User: What chemical problem does this site on a mammalian galectin pose for a 66-residue minibinder?

Target sequence: MASENLTVPHKATCPEGLRPGSVVRLRGVVPQEAARFHVNFLCGEEAGADTALHFNPRMDTGEVVFNSFEGGSWKKEERGRGLPFRRGEPFDLLLIAADDGYKVVIGDAEYHRFAHRVPPQRVRGLEVGGDVLLQAVRIF

Starting binder: MSALDRRRFEAMLRRIERAGRRARSPRDRDLVRLAFRVMRHFGAGRARRDYKSGRRVAAAILAEVR

The two are predicted to dock like this:
Amino acid sequence: MASENLTVPHKATCPEGLRPGSVVRLRGVVPQEAARFHVNFLCGEEAGADTALHFNPRMDTGEVVFNSFEGGSWKKEERGRGLPFRRGEPFDLLLIAADDGYKVVIGDAEYHRFAHRVPPQRVRGLEVGGDVLLQAVRIF
Amino acid sequence: MSALDRRRFEAMLRRIERAGRRARSPRDRDLVRLAFRVMRHFGAGRARRDYKSGRRVAAAILAEVR
Repeated sequence: MASENLTVPHKATCPEGLRPGSVVRLRGVVPQEAARFHVNFLCGEEAGADTALHFNPRMDTGEVVFNSFEGGSWKKEERGRGLPFRRGEPFDLLLIAADDGYKVVIGDAEYHRFAHRVPPQRVRGLEVGGDVLLQAVRIF
Repeated sequence: MSALDRRRFEAMLRRIERAGRRARSPRDRDLVRLAFRVMRHFGAGRARRDYKSGRRVAAAILAEVR
């Protein structure tokens, strides 16, 4: 029996924030016709709350966009090299809160680092949305 | 990395290996693989700021292995 997918959008709480060394693991599948999906590390539940990390794989444009949302506006976009997600394929993603930024690991390989703009200790939850079949989310 | 830190890192790797030899379910085998991935990406030896954190997370993962 295949594992059941989590409902998307998916939300999980992180009431003590992310400390150095915290690991968020996502397992899922990129749908055959996926455009894009995202993972947000949110600093609150209210509309307009800061987003410490916006991680946005875009199968439709072939890129992965990283940003933060601070004080009511999006900041400077960063892009990783290439697109390490393929439509129709499973993925196993780690988002690691290192001392100097988030280390993004896909499968067995480090893909990108996103320097901390917002202290990770301010994170209160995460949200996963868009075109993804989400199988598991764990925070360690 | 201090000598004590290296010994603790290697001890955790051996602990994960032992858990891997005992793991029978897909769930437990997955957790064992995850523990190794964590150690690899925290404790790869080069920029060693975080391998204590890697050992902590690996231990938490192994605590879920039955």

Reply: The site is a stretch of beta sheet where nonpolar side chains (V23, L94, I96, F140) lie among charged ones (R19, R25, D92, D99, D108, R138). The binder, using helices 2 and 3, has to cover the former without burying the latter unpaired. The structures and outcomes here all come from computation, so they are plausible estimates rather than measurements.

User: What do the binder substitutions R49H and V57I do?

Reply: In helix 3, R49 only grazes the target's D99, while V57 rests on V23 and F140. The pair is predicted to destabilize the complex greatly. H49 hydrogen-bonds to D99 and I57 also reaches G21, so the contacts do not explain the loss. The starting design remains the parent, the best so far, on which each step builds.

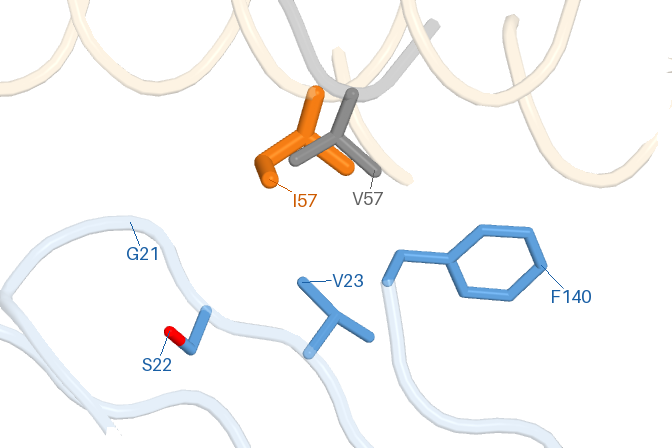
V57I near the target's G21, V23 and F140, with the old side chain gray, the new one orange and target residues blue. Dashes in these pictures mark polar contacts in a single prediction; the discussion ignores those that don't recur across predictions.

User: And V57I with I61V?

Reply: Both binder positions lie against the target's F140, with V57 also on V23. This version comes out behind in the prediction. Both keep their partners, and the binder's R37 gains a salt bridge to D108. With isoleucine in both setbacks, position 57 may have little spare room, though neither step isolates it.

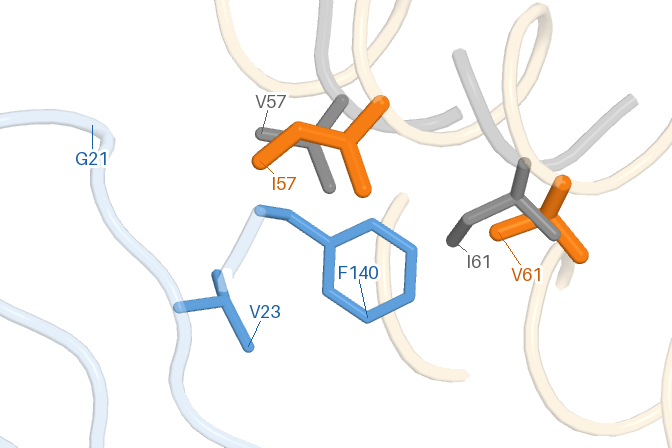
V57I and I61V beside the target's V23 and F140.

User: What about F42L with I61V?

Reply: F42, in helix 2, covers the target's G21, V23 and I96, and I61 touches F140. By the model, this design is far more likely to bind, and it becomes the parent. L42 trades V23 for A98, and V61 stays on F140. The binder's L34 now reaches L94, A47 reaches D99 and D50 reaches A98. Smaller side chains may let the helices settle closer, but neither substitution can take sole credit.

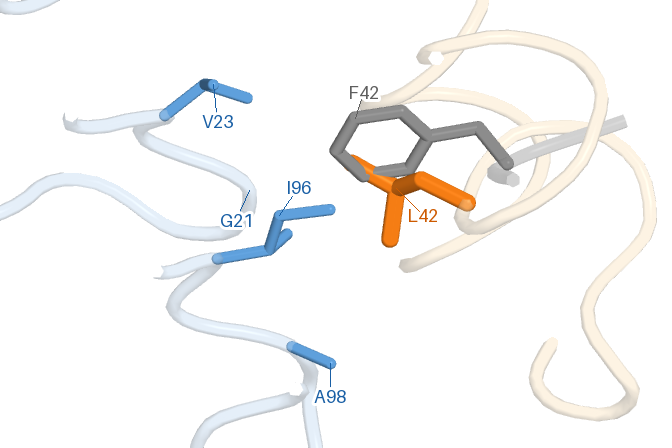
F42L among the target's G21, V23, I96 and A98.

User: How do V61M and E64T fare?

Reply: V61 sits on the target's F140, and E64, further along helix 3, forms a salt bridge with R138. The prediction puts the pair behind, so the parent stays. M61 still touches F140, but T64 has no lasting partner. Losing the charge pair is a plausible cause.

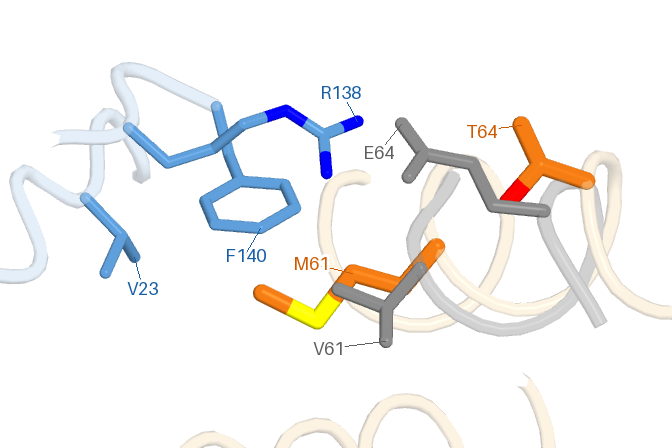
V61M and E64T near the target's F140 and R138.

User: What happens with L34Y and R40E?

Reply: In helix 2, L34 nestles among the target's R25, L94 and F140, while R40 just brushes D108. The design is much less likely to bind, by the model, and is dropped. It cannot be placed reliably on the target, so any reason is tentative: tyrosine may be too bulky, or glutamate repelled by D108.

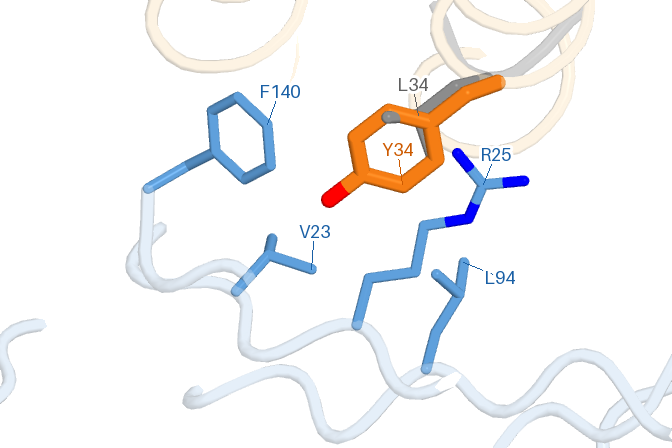
L34Y with the target's R25, L94 and F140.

User: And R56E with V61W?

Reply: R56 lies along the target's R19, despite their like charges, and hydrogen-bonds to the P20 backbone; V61 touches F140. These substitutions are predicted to destabilize the complex severely and are discarded. E56 finds no stable partner, even with R19 nearby. W61 spreads over V23 and F140 while the binder's V57 loses both, suggesting that the large ring displaces its neighbor.

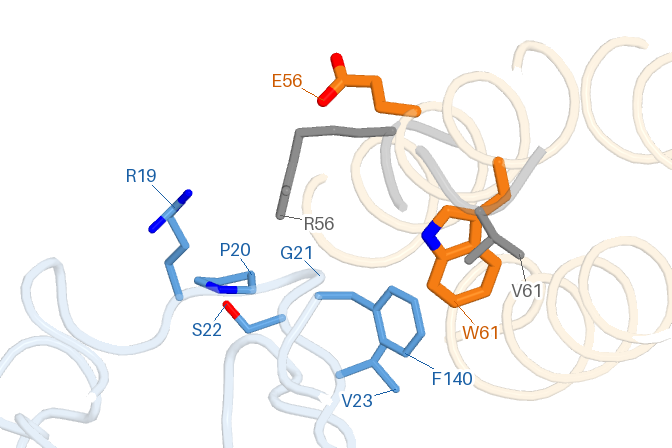
R56E and V61W near the target's R19, P20, V23 and F140.

User: What about L34M and R40P?

Reply: L34 contacts the target's R25, L94 and F140, and R40 skims D108. The result comes out far behind in the prediction and is not kept. M34 retains leucine's partners, but P40 has none, and binder positions 42, 47 and 50 lose packing on A98 or D99. Proline, lacking a backbone NH, may distort helix 2.

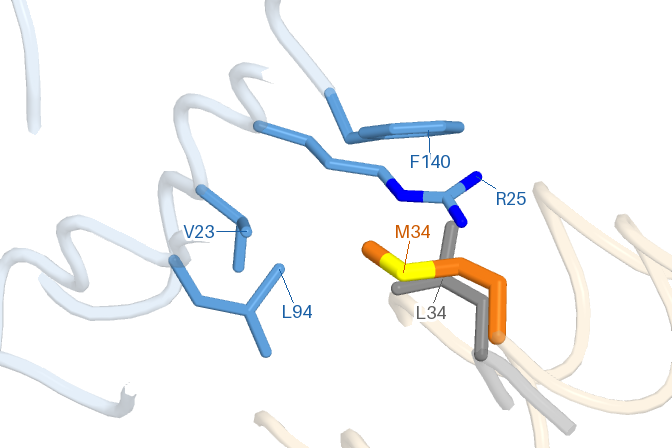
L34M against the target's R25, L94 and F140.

User: How about L34A with D50N?

Reply: Besides L34's nonpolar contacts, this alters D50 in helix 3, which lies against the target's A98 and D99 and hydrogen-bonds to the D99 backbone. Binding becomes far less likely, by the model, so the parent stands. A34 reaches only R25, and N50 disengages. The interface probably loosens in both places.

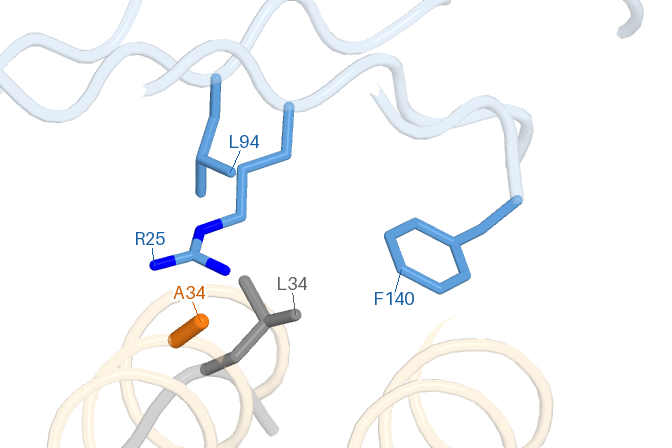
L34A beside the target's R25, L94 and F140.

User: And L34N with R40M?

Reply: Again these replace the leucine on the target's L94 and F140 and the arginine at the fringe of D108. A large destabilization is predicted, and neither is retained. N34 touches only R25, and M40 nothing consistently. A short polar amide likely covers this patch poorly, though every replacement of L34 comes with another substitution.

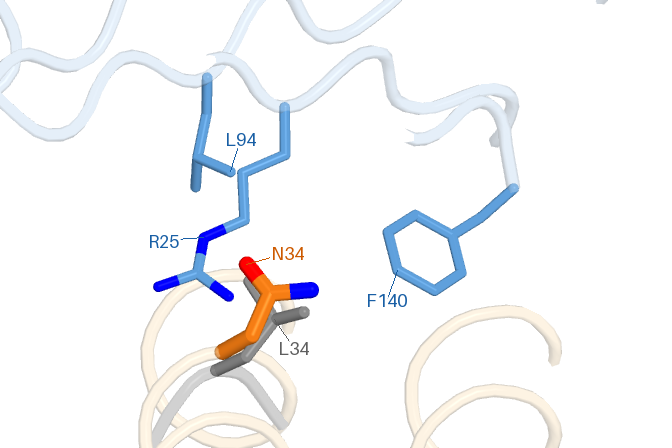
L34N near the target's R25, L94 and F140.

User: What do R37P and A47P do?

Reply: R37, in helix 2, forms salt bridges with the target's D92 and D108, hydrogen-bonds to the D92 and G107 backbones, and lies on L94. A47, in the following loop, touches D99. The variant falls far behind in the prediction and is set aside. No dependable bound arrangement emerges; the prolines may disrupt the helix and loop.

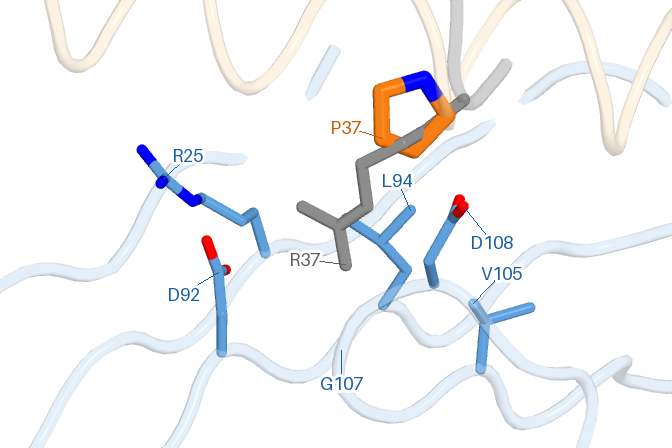
R37P near the target's D92, L94, G107 and D108.

User: What about A47S and Y51Q?

Reply: A47 rests on the target's D99, while Y51, in helix 3, has no consistent target contact. Together they are predicted to stabilize the complex, and this becomes the parent. S47 keeps the packing and adds a hydrogen bond to D99, as suits a small hydroxyl beside a carboxylate. Q51 stays off the target but could contribute through the binder's fold.

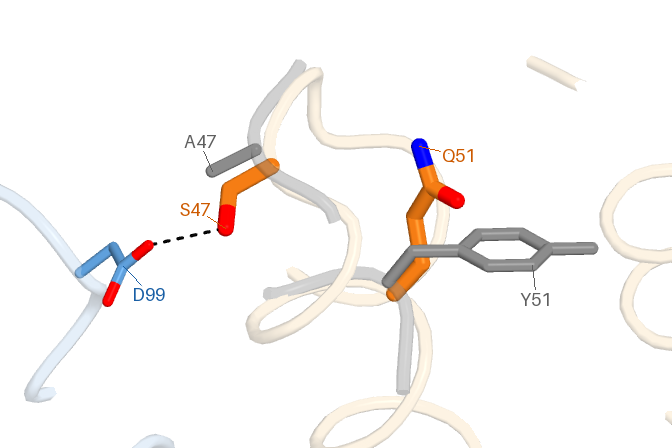
A47S and Y51Q, with the target's D99.

User: How do R49Y and D50F compare?

Reply: In this parent, R49 lies on the target's P20 and forms a salt bridge with D99, while D50 holds A98 and the D99 backbone. The aromatic pair is less likely to bind, by the model, and is rejected. Y49 engages P20, and F50 spreads over P20, G21, A98 and D99. However, the polar bonds from positions 47, 49 and 50 to D99 vanish, and extra packing apparently cannot compensate.

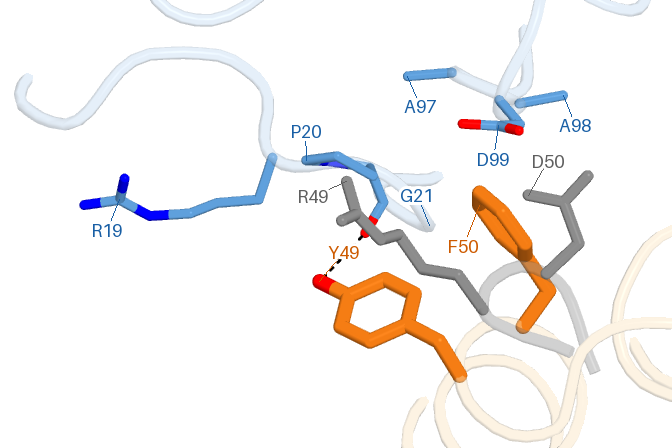
R49Y and D50F around the target's P20, G21, A98 and D99.

User: And R37P with S53A?

Reply: R37 bonds to the target's D92 and G107 and touches L94; S53, in helix 3, hydrogen-bonds to the P20 backbone. This comes out behind in the prediction, leaving the parent in place. P37 keeps only L94, and A53 hardly meets P20 or G21. Helix strain and lost hydrogen bonds could both contribute.

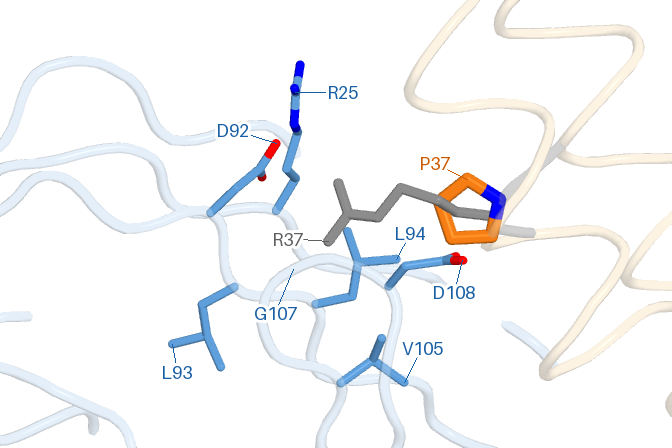
R37P among the target's D92, L94 and G107.

User: What about R37V and D50Q?

Reply: R37 spans the target's D92, L94 and G107, and D50 sits against A98 and D99. The pair is predicted to destabilize the complex and is not adopted. V37 touches only D108. Q50 preserves the backbone hydrogen bond but loses A98, as does the binder's L42, so that bond alone seems insufficient.

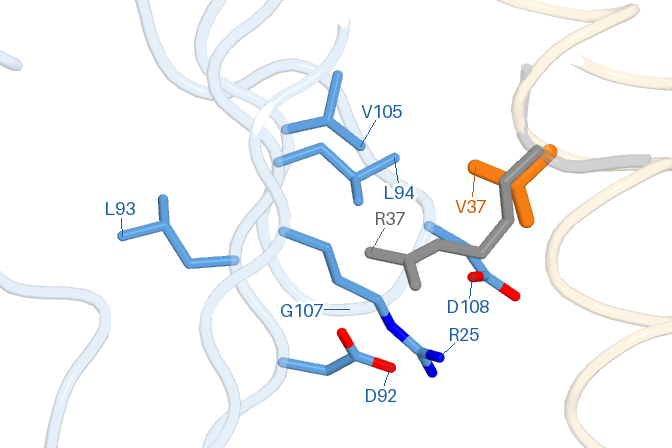
R37V near the target's D92, L94 and D108.

User: Does R37I with D50S behave differently?

Reply: The same contacts, around the target's D92 and D99, are at stake. By the model, this too is less likely to bind than the parent, which stays. I37 meets only D108, and S50 scarcely reaches D99. Isoleucine, like valine, branches close to the backbone and may suit the helix poorly, but position 50 could equally be responsible.

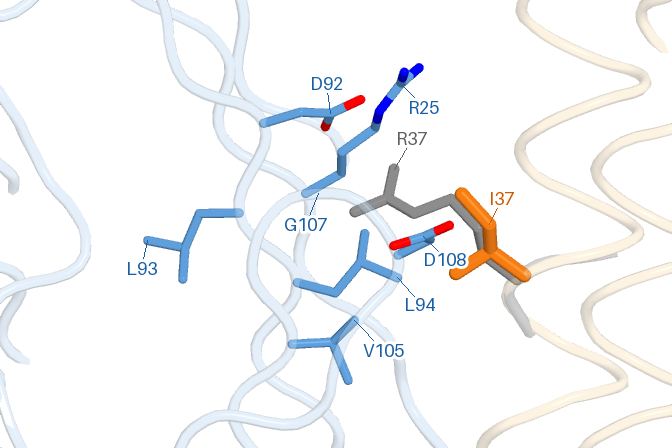
R37I beside the target's D92, L94 and D108.

User: What happens with D30K and R37F?

Reply: D30, in helix 2, forms a salt bridge with the target's R25, and R37 forms one with D92. The design lands far behind in the prediction and is dropped. K30 sits near the like-charged R27, and F37 touches only D108. Removing both charge pairs while adding repulsion probably accounts for the drop.

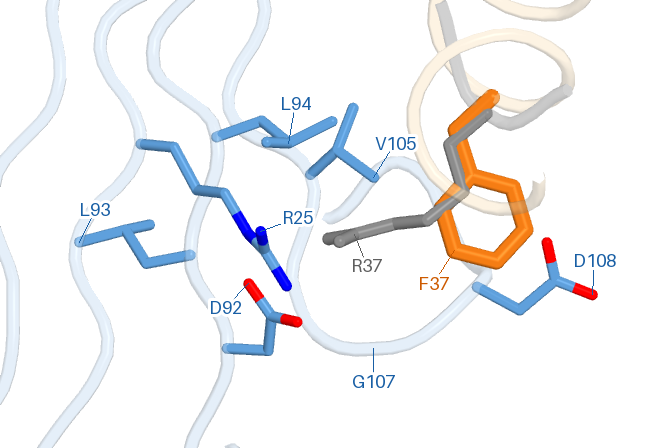
R37F near the target's R25, D92 and D108.

User: And S25T with H41F?

Reply: The binder's S25 is in a loop with no stable target contact. H41, in helix 2, lies over the target's V105, A109 and E110 and hydrogen-bonds to the D108 backbone, while its own backbone bonds to K103. The prediction comes out about level, so the parent is retained. T25 remains uninvolved. F41 keeps the packing and K103 bond and now leans on D108, suggesting that a ring matters more than histidine's hydrogen bond.

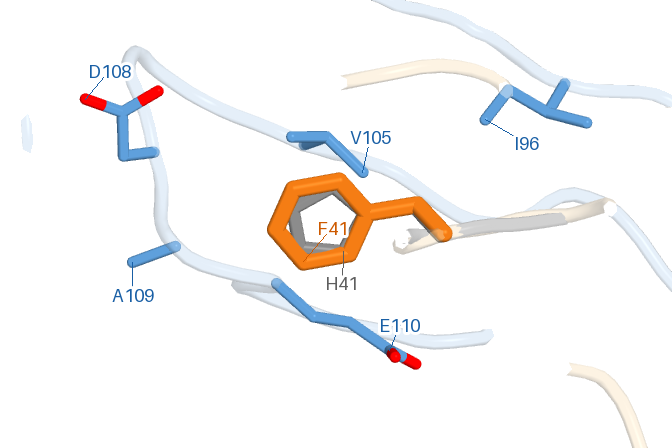
H41F over the target's V105, D108, A109 and E110.

User: How about R37L and R49S?

Reply: R37 pairs with the target's D92 and touches L94; R49 pairs with D99 and touches P20. By the model, binding is about as likely as before, and the parent stays. L37 lies on L94 and D108, and S49 hydrogen-bonds to D99. Neither salt bridge seems essential, perhaps because leucine both suits a helix and reaches L94.

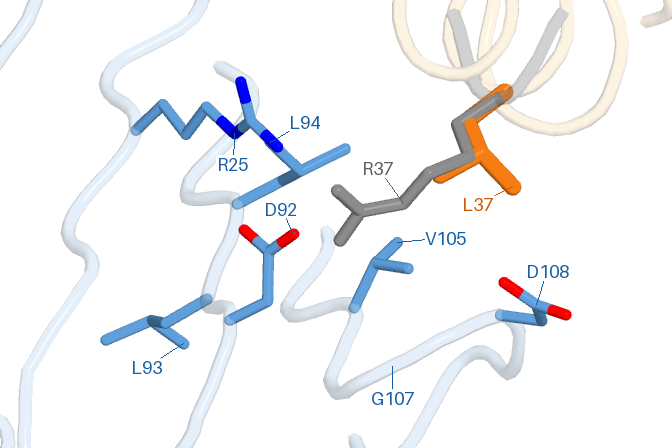
R37L with the target's D92, L94 and D108.

User: What do H41S and D50M do?

Reply: H41 covers the target's V105, A109 and E110, while D50 adjoins A98 and D99. They are predicted to destabilize the complex and are not kept. S41 retains only its backbone bond to K103. M50 packs broadly from P20 to D99 but lacks aspartate's hydrogen bond. As in every step replacing D50, the binder's L42 loses A98, hinting that aspartate helps seat this region.

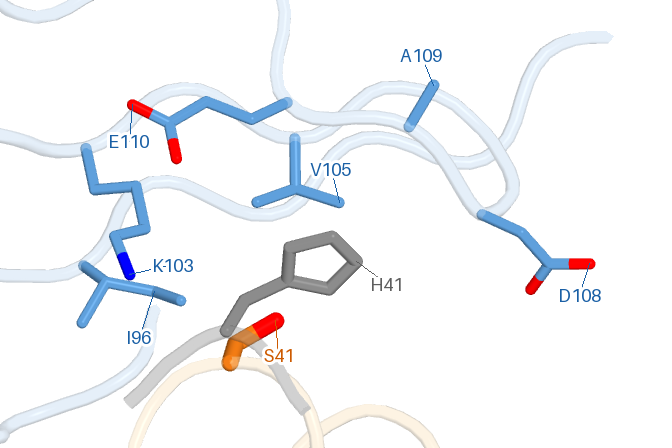
H41S near the target's K103, V105, A109 and E110.

User: Which design is best overall?

Reply: The one carrying F42L, I61V, A47S and Y51Q. It has a confidently modelled interface and comes out far ahead of the start in the prediction.

Final binder: MSALDRRRFEAMLRRIERAGRRARSPRDRDLVRLAFRVMRHLGAGRSRRDQKSGRRVAAAVLAEVR

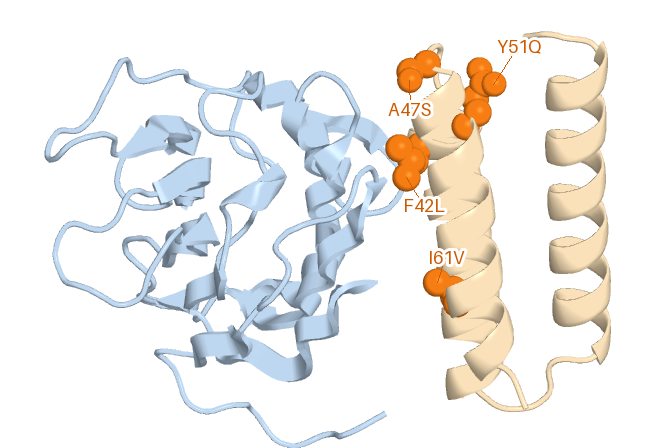
The final complex, with the target pale blue, the binder pale orange and side chains that differ from the start as orange spheres.

User: So what does this target want from a binder?

Reply: The predictions favor moderately sized aliphatic side chains over the sheet: L34 on the target's L94 and F140, L42 on I96 and A98, V57 on V23 and F140, and V61 on F140. Binder position 41 appears to suit a ring, and 37 arginine or leucine.

Around that core, they favor polar partners: D30 for the target's R25, E64 for R138, S47 and D50 at D99, and S53 and R56 at the P20 backbone. Position 49 tolerates arginine or serine, both able to bond to D99.

Since substitutions come in pairs, individual blame is uncertain. Still, the predictions argue against replacing L34 or D50, adding bulk at 57 or 61, putting proline in helix 2, and placing a positive charge at 30.